# A nanobody against a Ruminococcus 4Fe-4S single cluster domain-containing protein

Target sequence: MNKYLKYLDRIEFVVTMCCTGKCRHCSEGEHTTGSPHIDTDIAVKTIKDVCSRYDIRSLMTFGGEPLLYPETVAAIHKTAYEMGIPERDIITNGYFSKDKKRIEQVASMLRESHIQRVMLSVDAFHQETIPLEPVELFADTLKENGVYVEISPAWLVDRNADNPYNSVTSELIGKFAAKGFEIGNGNVIFPQGNALKYLGEYFNEGEVVSNPYEESPYDIRSLCIGCDGSALNGNLCEKDVLQLIEEYSPK

Starting nanobody, numbered sequentially along the chain: QVQLVETGGGLVQAGGSLRLSCAASGNIRRIAVTGWFRQAPGKQRELVAAIFSSGFIFYADSVKGRFTISRDNTKGSVYLQMNSLKPEDTAVYYCAANIINLDDELKDYWGRGTQVTVSS

Computed backbone of the complex, before any changes:
Amino acid sequence: MNKYLKYLDRIEFVVTMCCTGKCRHCSEGEHTTGSPHIDTDIAVKTIKDVCSRYDIRSLMTFGGEPLLYPETVAAIHKTAYEMGIPERDIITNGYFSKDKKRIEQVASMLRESHIQRVMLSVDAFHQETIPLEPVELFADTLKENGVYVEISPAWLVDRNADNPYNSVTSELIGKFAAKGFEIGNGNVIFPQGNALKYLGEYFNEGEVVSNPYEESPYDIRSLCIGCDGSALNGNLCEKDVLQLIEEYSPK
Amino acid sequence: QVQLVETGGGLVQAGGSLRLSCAASGNIRRIAVTGWFRQAPGKQRELVAAIFSSGFIFYADSVKGRFTISRDNTKGSVYLQMNSLKPEDTAVYYCAANIINLDDELKDYWGRGTQVTVSS
């Protein structure tokens, strides 16, 4: 109905802003204790309501580290599966626990949720603060549970650039390639002007943002829902998603 | 202009030790990561070790336990201590770094290399 969302076909959830891997600027000990995560019931209702009006083709869960709240992630993906969303992905750094039993539990929960793809972030940027061993165990456990894993590296400049960052990333992902994991294209941190200056800032404050000009406020194709319930020009704690869509207009 | 200079290469008998040094100079705001690479004749250049400004260190499996990368923050030099050297370690060793210059640009810089020859 709303002309600005006529072609809406994707839902994205920022599950939480909490993260286990810190960029150098975020490792200062702030804030490892619980941040809010998206309310599970709100997320589930939102998926159902949006799918009642729109042909949603993909859903993504991400954030800081979404697997700090695996029950919510699993509920989101199970609901997406039940609503017939064909692409159901998560982006995760793979480090939410050092405990093998917990890692196995989470992998099993993801399998039961019918998640389609786990995009596992492995690169020099993440591994500056994230030990690789628990990430390797998680990847192996996902594979053993029949969950599809794609290794998703971040590249400096482009993946063929010969520099120490990319060389370390290539060595790290090579360990997974040797085990038969698929290595995705990942994302590129494109260093034009001030973007290079803030390379550490991107990883210190969150994941590198892809192209910020990819989506027009006059043609919303992806509904992004914040962990606090923020969506479009409102908040899901106050209004249902279909009401927020109806009321939406660009600034 | 930023310049990287390697020193410390040479000829050594198997089982011996060498210490390579990489000095960076010029218009440097920050060195994000410094790496040691090596290239043996007829082979592709390979990463040996890297040290990040955060203190994170990476070693290639072939040198783990024998080589130690370190940094002197006072001098800004990066070192590669190579112990228990084998003939297979014979190569030209290059220092490379990702450096943020004074214009806030992150660029790749490479040294000219230093020869390490390990004789049996």

All structures and effects on binding described here were predicted by computation, and none was measured.

## F52M and N98L

F52M in the binder's CDR2, together with N98L in CDR3, was expected to lower affinity for the target. F52 had rested against target residues A124, E128 and V168, while N98 had touched N163 and hydrogen-bonded to the backbone of Y165. In the shifted complex, methionine met Q127 instead, and leucine, whose side chain cannot form hydrogen bonds, only grazed Y165. Binder residues F58, A96 and W110 also lost contacts. Either mutation could have unsettled the fit, and the starting design was kept.

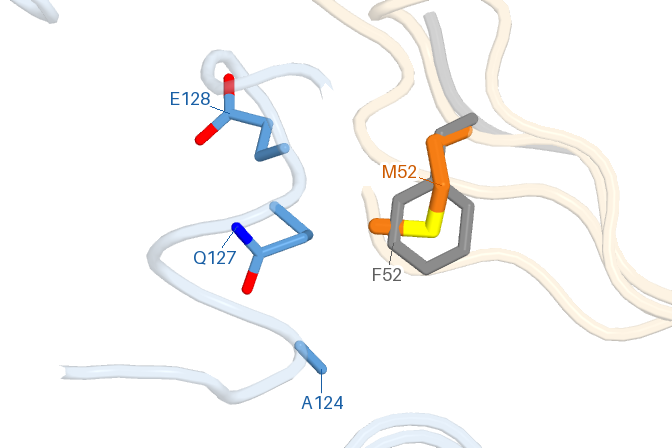
F52M near target A124, Q127 and E128, with the old binder laid onto the new pose, the old side chain in gray, the new one in orange and target residues in blue. In every panel, a dashed line is a polar contact in that particular model; the text follows the consensus of the predictions, so the two can differ.

## S54T and F56P

S54T with F56P, both in CDR2, greatly weakened predicted binding. S54 had only brushed the target's E128, but the ring of F56 had lain against Q127 and E128. No reliable complex emerged for the mutant. Proline removes that ring and restricts the backbone, which may explain the loss, although threonine's share is unknown.

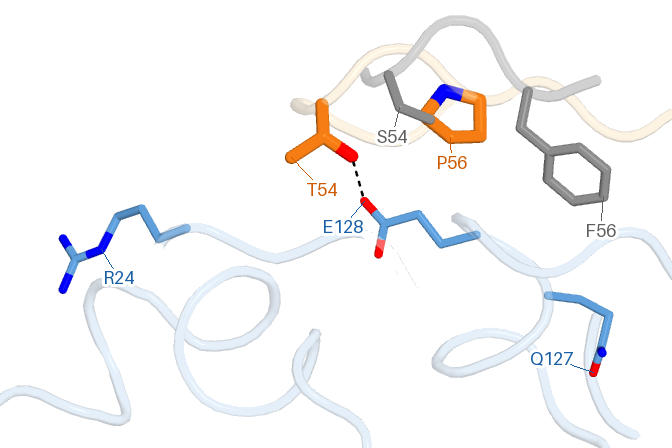
F56P and S54T with target R24, Q127 and E128.

## R30Y and N98K

In the prediction, R30Y and N98K seemed to hurt binding badly, leaving the binder without a convincing placement. R30, in CDR1, had made no lasting contact with the target. N98 was therefore the likelier source of trouble: a long, charged lysine is a poor substitute for a short amide bonded to the target backbone at Y165.

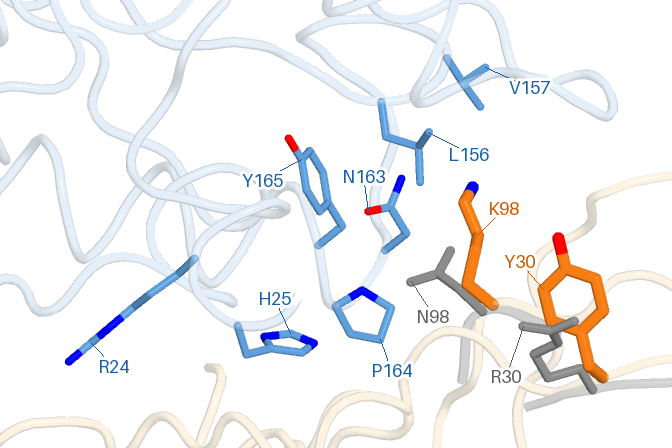
N98K and R30Y with target residues including L156, N163, P164 and Y165.

## F52I and D108L

Against the target, F52I with D108L made for a much worse predicted binder, with no dependable pose. Isoleucine is hydrophobic, but its branched shape may not cover target A124, E128 and V168 as the flat F52 ring had. In CDR3, leucine replaced an aspartate that had touched the target's N163. The two effects could not be separated.

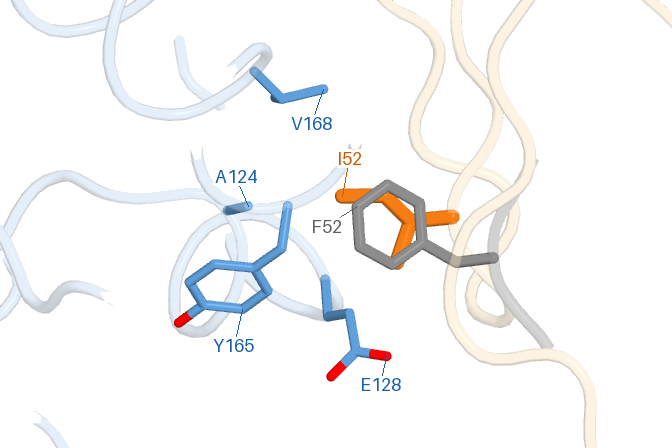
F52I with target A124, E128, Y165 and V168.

## S53N and F56Y

The model suggested that S53N and F56Y left affinity about where it was. Neither serine nor asparagine at CDR2 position 53 engaged the target steadily. Tyrosine at 56 lay against target Q127 and E128 just as phenylalanine had, so this polar surface appeared to accept a hydroxyl on the ring without rewarding it. The mutations were not carried forward.

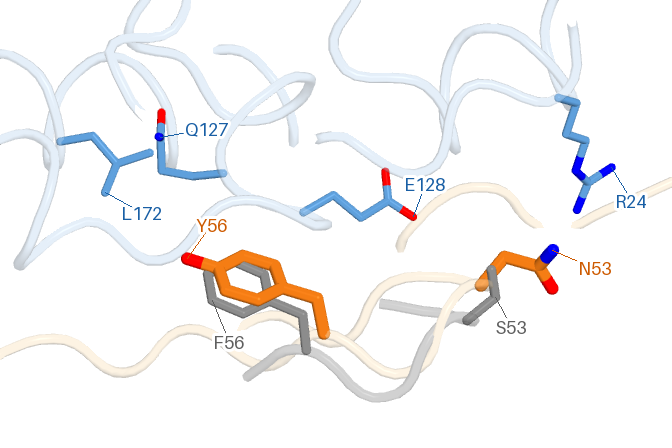
F56Y and S53N with target R24, Q127, E128 and L172.

## F52K and N98I

F52K and N98I in the binder were expected to lower affinity sharply, and the complex could not be modelled with confidence. Lysine might in principle pair with the target's E128, but it lacks the broad face that F52 had presented to A124 and V168. Isoleucine at 98 also removed the amide that had bonded to target Y165. Either loss was a plausible cause.

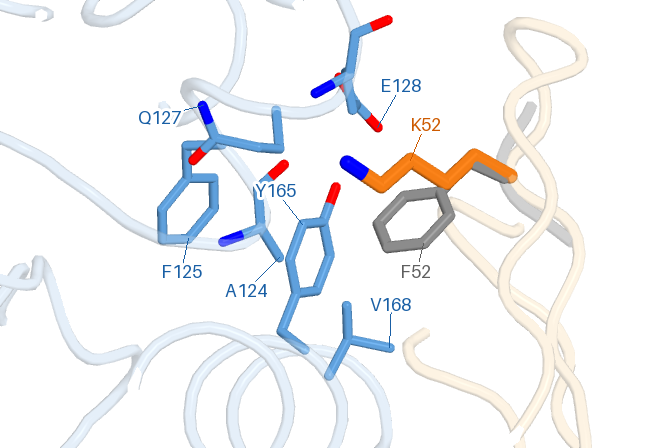
F52K, laid onto the earlier design's pose, with target residues including A124, E128 and V168.

## V33Y and F56Y

V33Y with F56Y severely weakened computed binding and gave no trustworthy pose. Because F56Y had been tolerated alongside S53N, suspicion fell on V33Y in CDR1. The compact valine had sat against the target's P164, where a tyrosine ring may have had too little room.

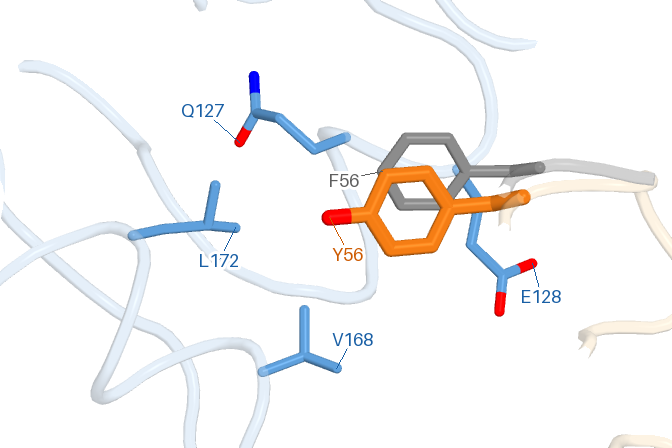
F56Y with target Q127, E128, V168 and L172.

## A32G and F56W

A32G and F56W seemed to matter little for predicted binding. In CDR1, alanine had had no steady partner, and glycine only skimmed the target's Y202. Tryptophan kept the contacts of F56 with target Q127 and E128 and extended to V168. Position 56 thus appeared to have room for a larger ring, but the pair brought no clear gain, and the starting design remained the best design so far.

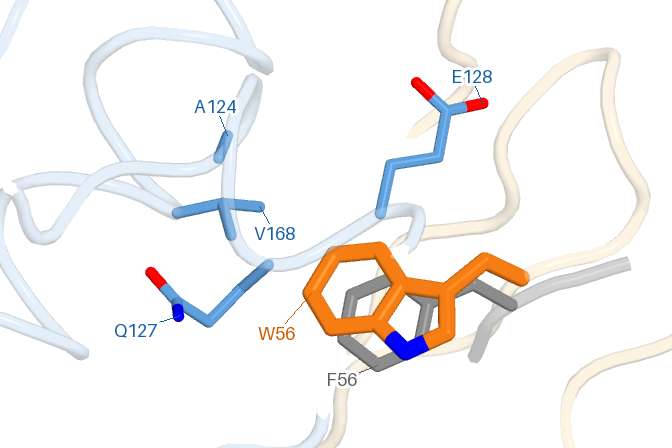
F56W with target A124, Q127, E128 and V168.

## A32L and D108V

A32L with D108V made for a better predicted binder. Like alanine, leucine at 32 made no persistent target contact, while valine at 108 kept the aspartate's contact with target N163. Elsewhere, the binder's L106 gained a contact with P191, and its W110 lost one with D162.

Removing a negative charge near the target's acidic D162 may have helped, as may a change in loop support from L32. Neither mutation was tested alone. D108L had also removed that charge in a design that fared poorly, though there it was accompanied by F52I. With A32L and D108V, this became the best design so far.

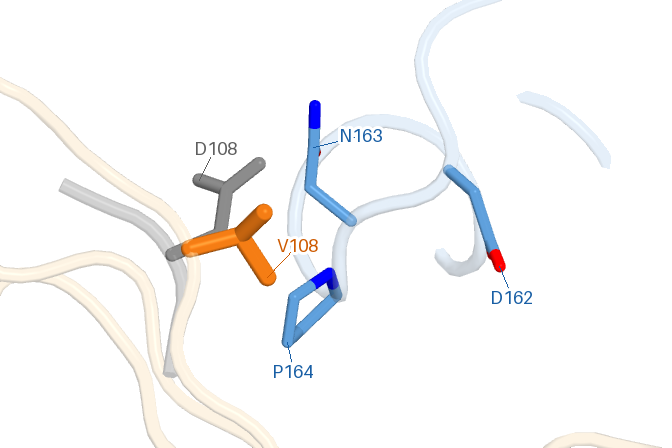
D108V with target D162, N163 and P164.

## G35L and F52I

The model suggested that adding G35L and F52I left affinity far lower than in the best design so far, with no credible binding arrangement. G35, in CDR1, had lightly touched the target's P164, and a leucine there could have crowded the interface. F52I again removed the ring from target A124, E128 and V168. Its presence in another poor design strengthened the case for phenylalanine without clearing G35L.

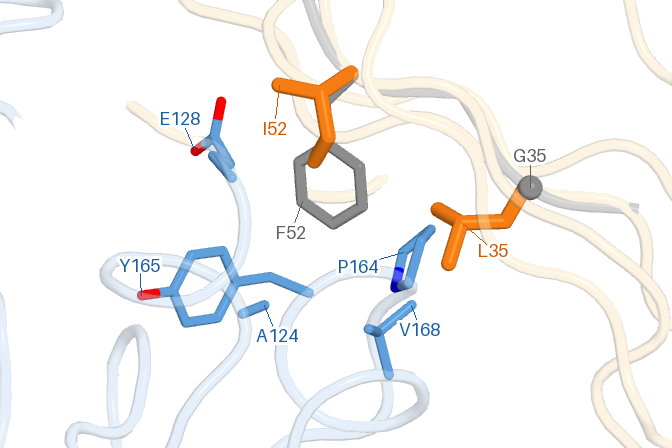
F52I and G35L, laid onto the earlier design's pose, with target A124, E128, P164, Y165 and V168.

## V33E and N98R

V33E and N98R were expected to reduce affinity drastically, and no pose was well supported. In the best design so far, V33 lay against target P164 and Y165, while N98 touched L156 and N163 and retained its backbone hydrogen bond to Y165. Both mutations brought longer, charged side chains to this uncharged patch, where they probably fitted poorly and were costly to strip of water.

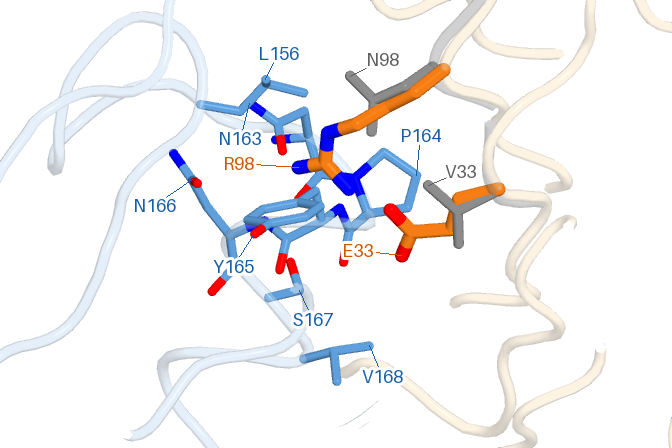
N98R and V33E, laid onto the earlier design's pose, with target residues including L156, N163, P164 and Y165.

## L102E and K107R

L102E with K107R, both in CDR3, improved predicted binding. Neither position held a steady contact with the target before or after mutation, so the contacts did not explain the gain. An indirect effect on the loop was possible. Both mutations joined A32L and D108V in the best design so far.

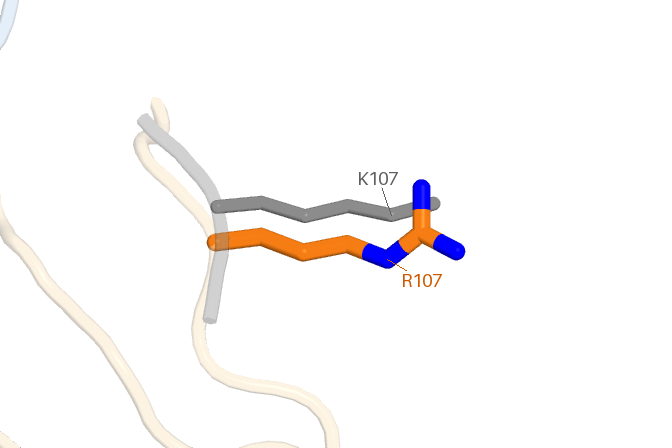
K107R, with no target residue close enough to be drawn.

## F58H and A97L

F58H and A97L seemed to hurt modelled binding considerably. In CDR2, F58 had spanned target V168, E171 and L172, whereas the smaller, more polar histidine reached only V168. In CDR3, leucine at 97 merely grazed P164, as alanine had.

The binder's N98 also lost its hydrogen bond to Y165. New contacts from binder F52 to Y165, N98 to P164 and W110 to D162 apparently did not compensate. Both the reduced cover of the target helix and the missing bond could have contributed, and the pair was dropped.

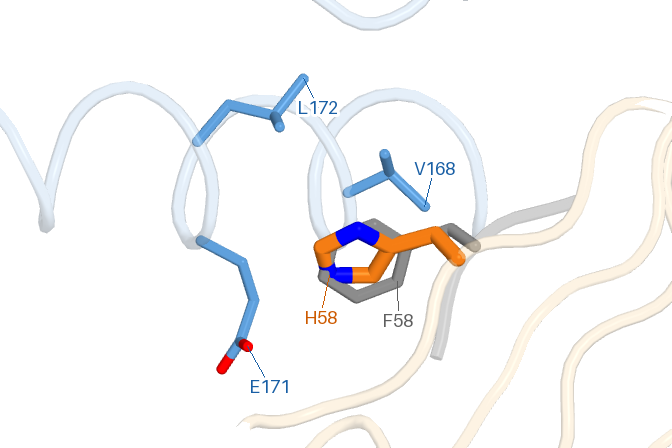
F58H with target V168, E171 and L172.

## F56I and L106V

Against the target, F56I with L106V made for a far worse predicted binder, and the pose moved. Isoleucine at 56 kept contact with target E128 but lost Q127. In CDR3, L106 had nestled against target L156 and L196, while the shorter valine scarcely reached L156. Both mutations stayed hydrophobic, suggesting that shape and reach mattered as well.

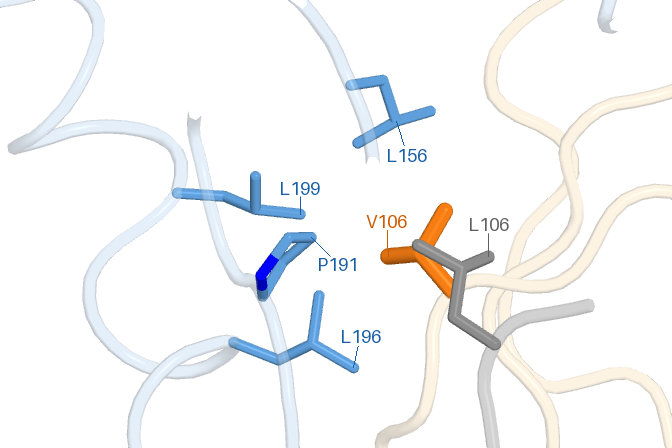
L106V with target L156, P191, L196 and L199.

## What the predictions favored

The best design overall carried A32L, L102E, K107R and D108V. Its predicted binding was far better than that of the starting design, although its interface was modelled with only moderate confidence.

Final sequence: QVQLVETGGGLVQAGGSLRLSCAASGNIRRILVTGWFRQAPGKQRELVAAIFSSGFIFYADSVKGRFTISRDNTKGSVYLQMNSLKPEDTAVYYCAANIINEDDELRVYWGRGTQVTVSS

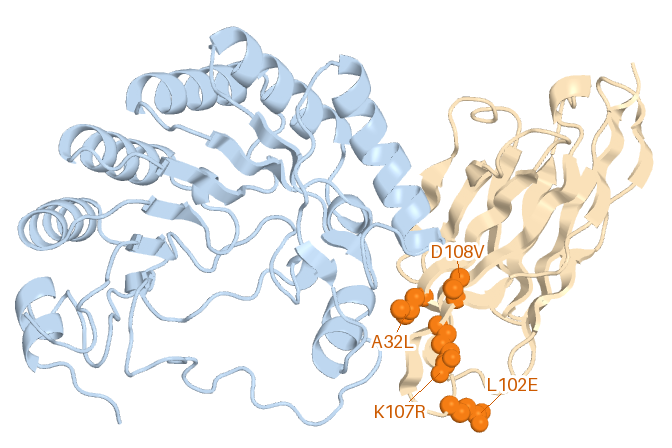
The final complex, with the target in pale blue, the binder in pale orange and the side chains that differ from the start as orange spheres.

The predictions favored aromatic CDR2 side chains against the target's helices: F52 on A124, E128 and V168, F58 on V168, E171 and L172, and phenylalanine, tyrosine or tryptophan at 56 on Q127 and E128. Beside them, the binder's S54 hydrogen-bonded to E128 in the final complex.

Around target P164, they favored small binder residues at 33, 35 and 96, with asparagine at 98 to bond to the Y165 backbone. Leucine at 106 suited the target's L156 and L196, and valine at 108 was compatible with N163. The binder's framework contributed too, though it was never varied: F37 and L47 covered the stretch from P164 to V168, while R45 and D61 formed salt bridges with target D162 and K175.

Since mutations always came in pairs, these preferences remained inferences. The predictions argued against removing the rings at binder positions 52, 56 and 58, replacing N98, adding bulk or charge at 33, enlarging G35, or shortening L106. The predicted gains came from designs that left all of those residues intact.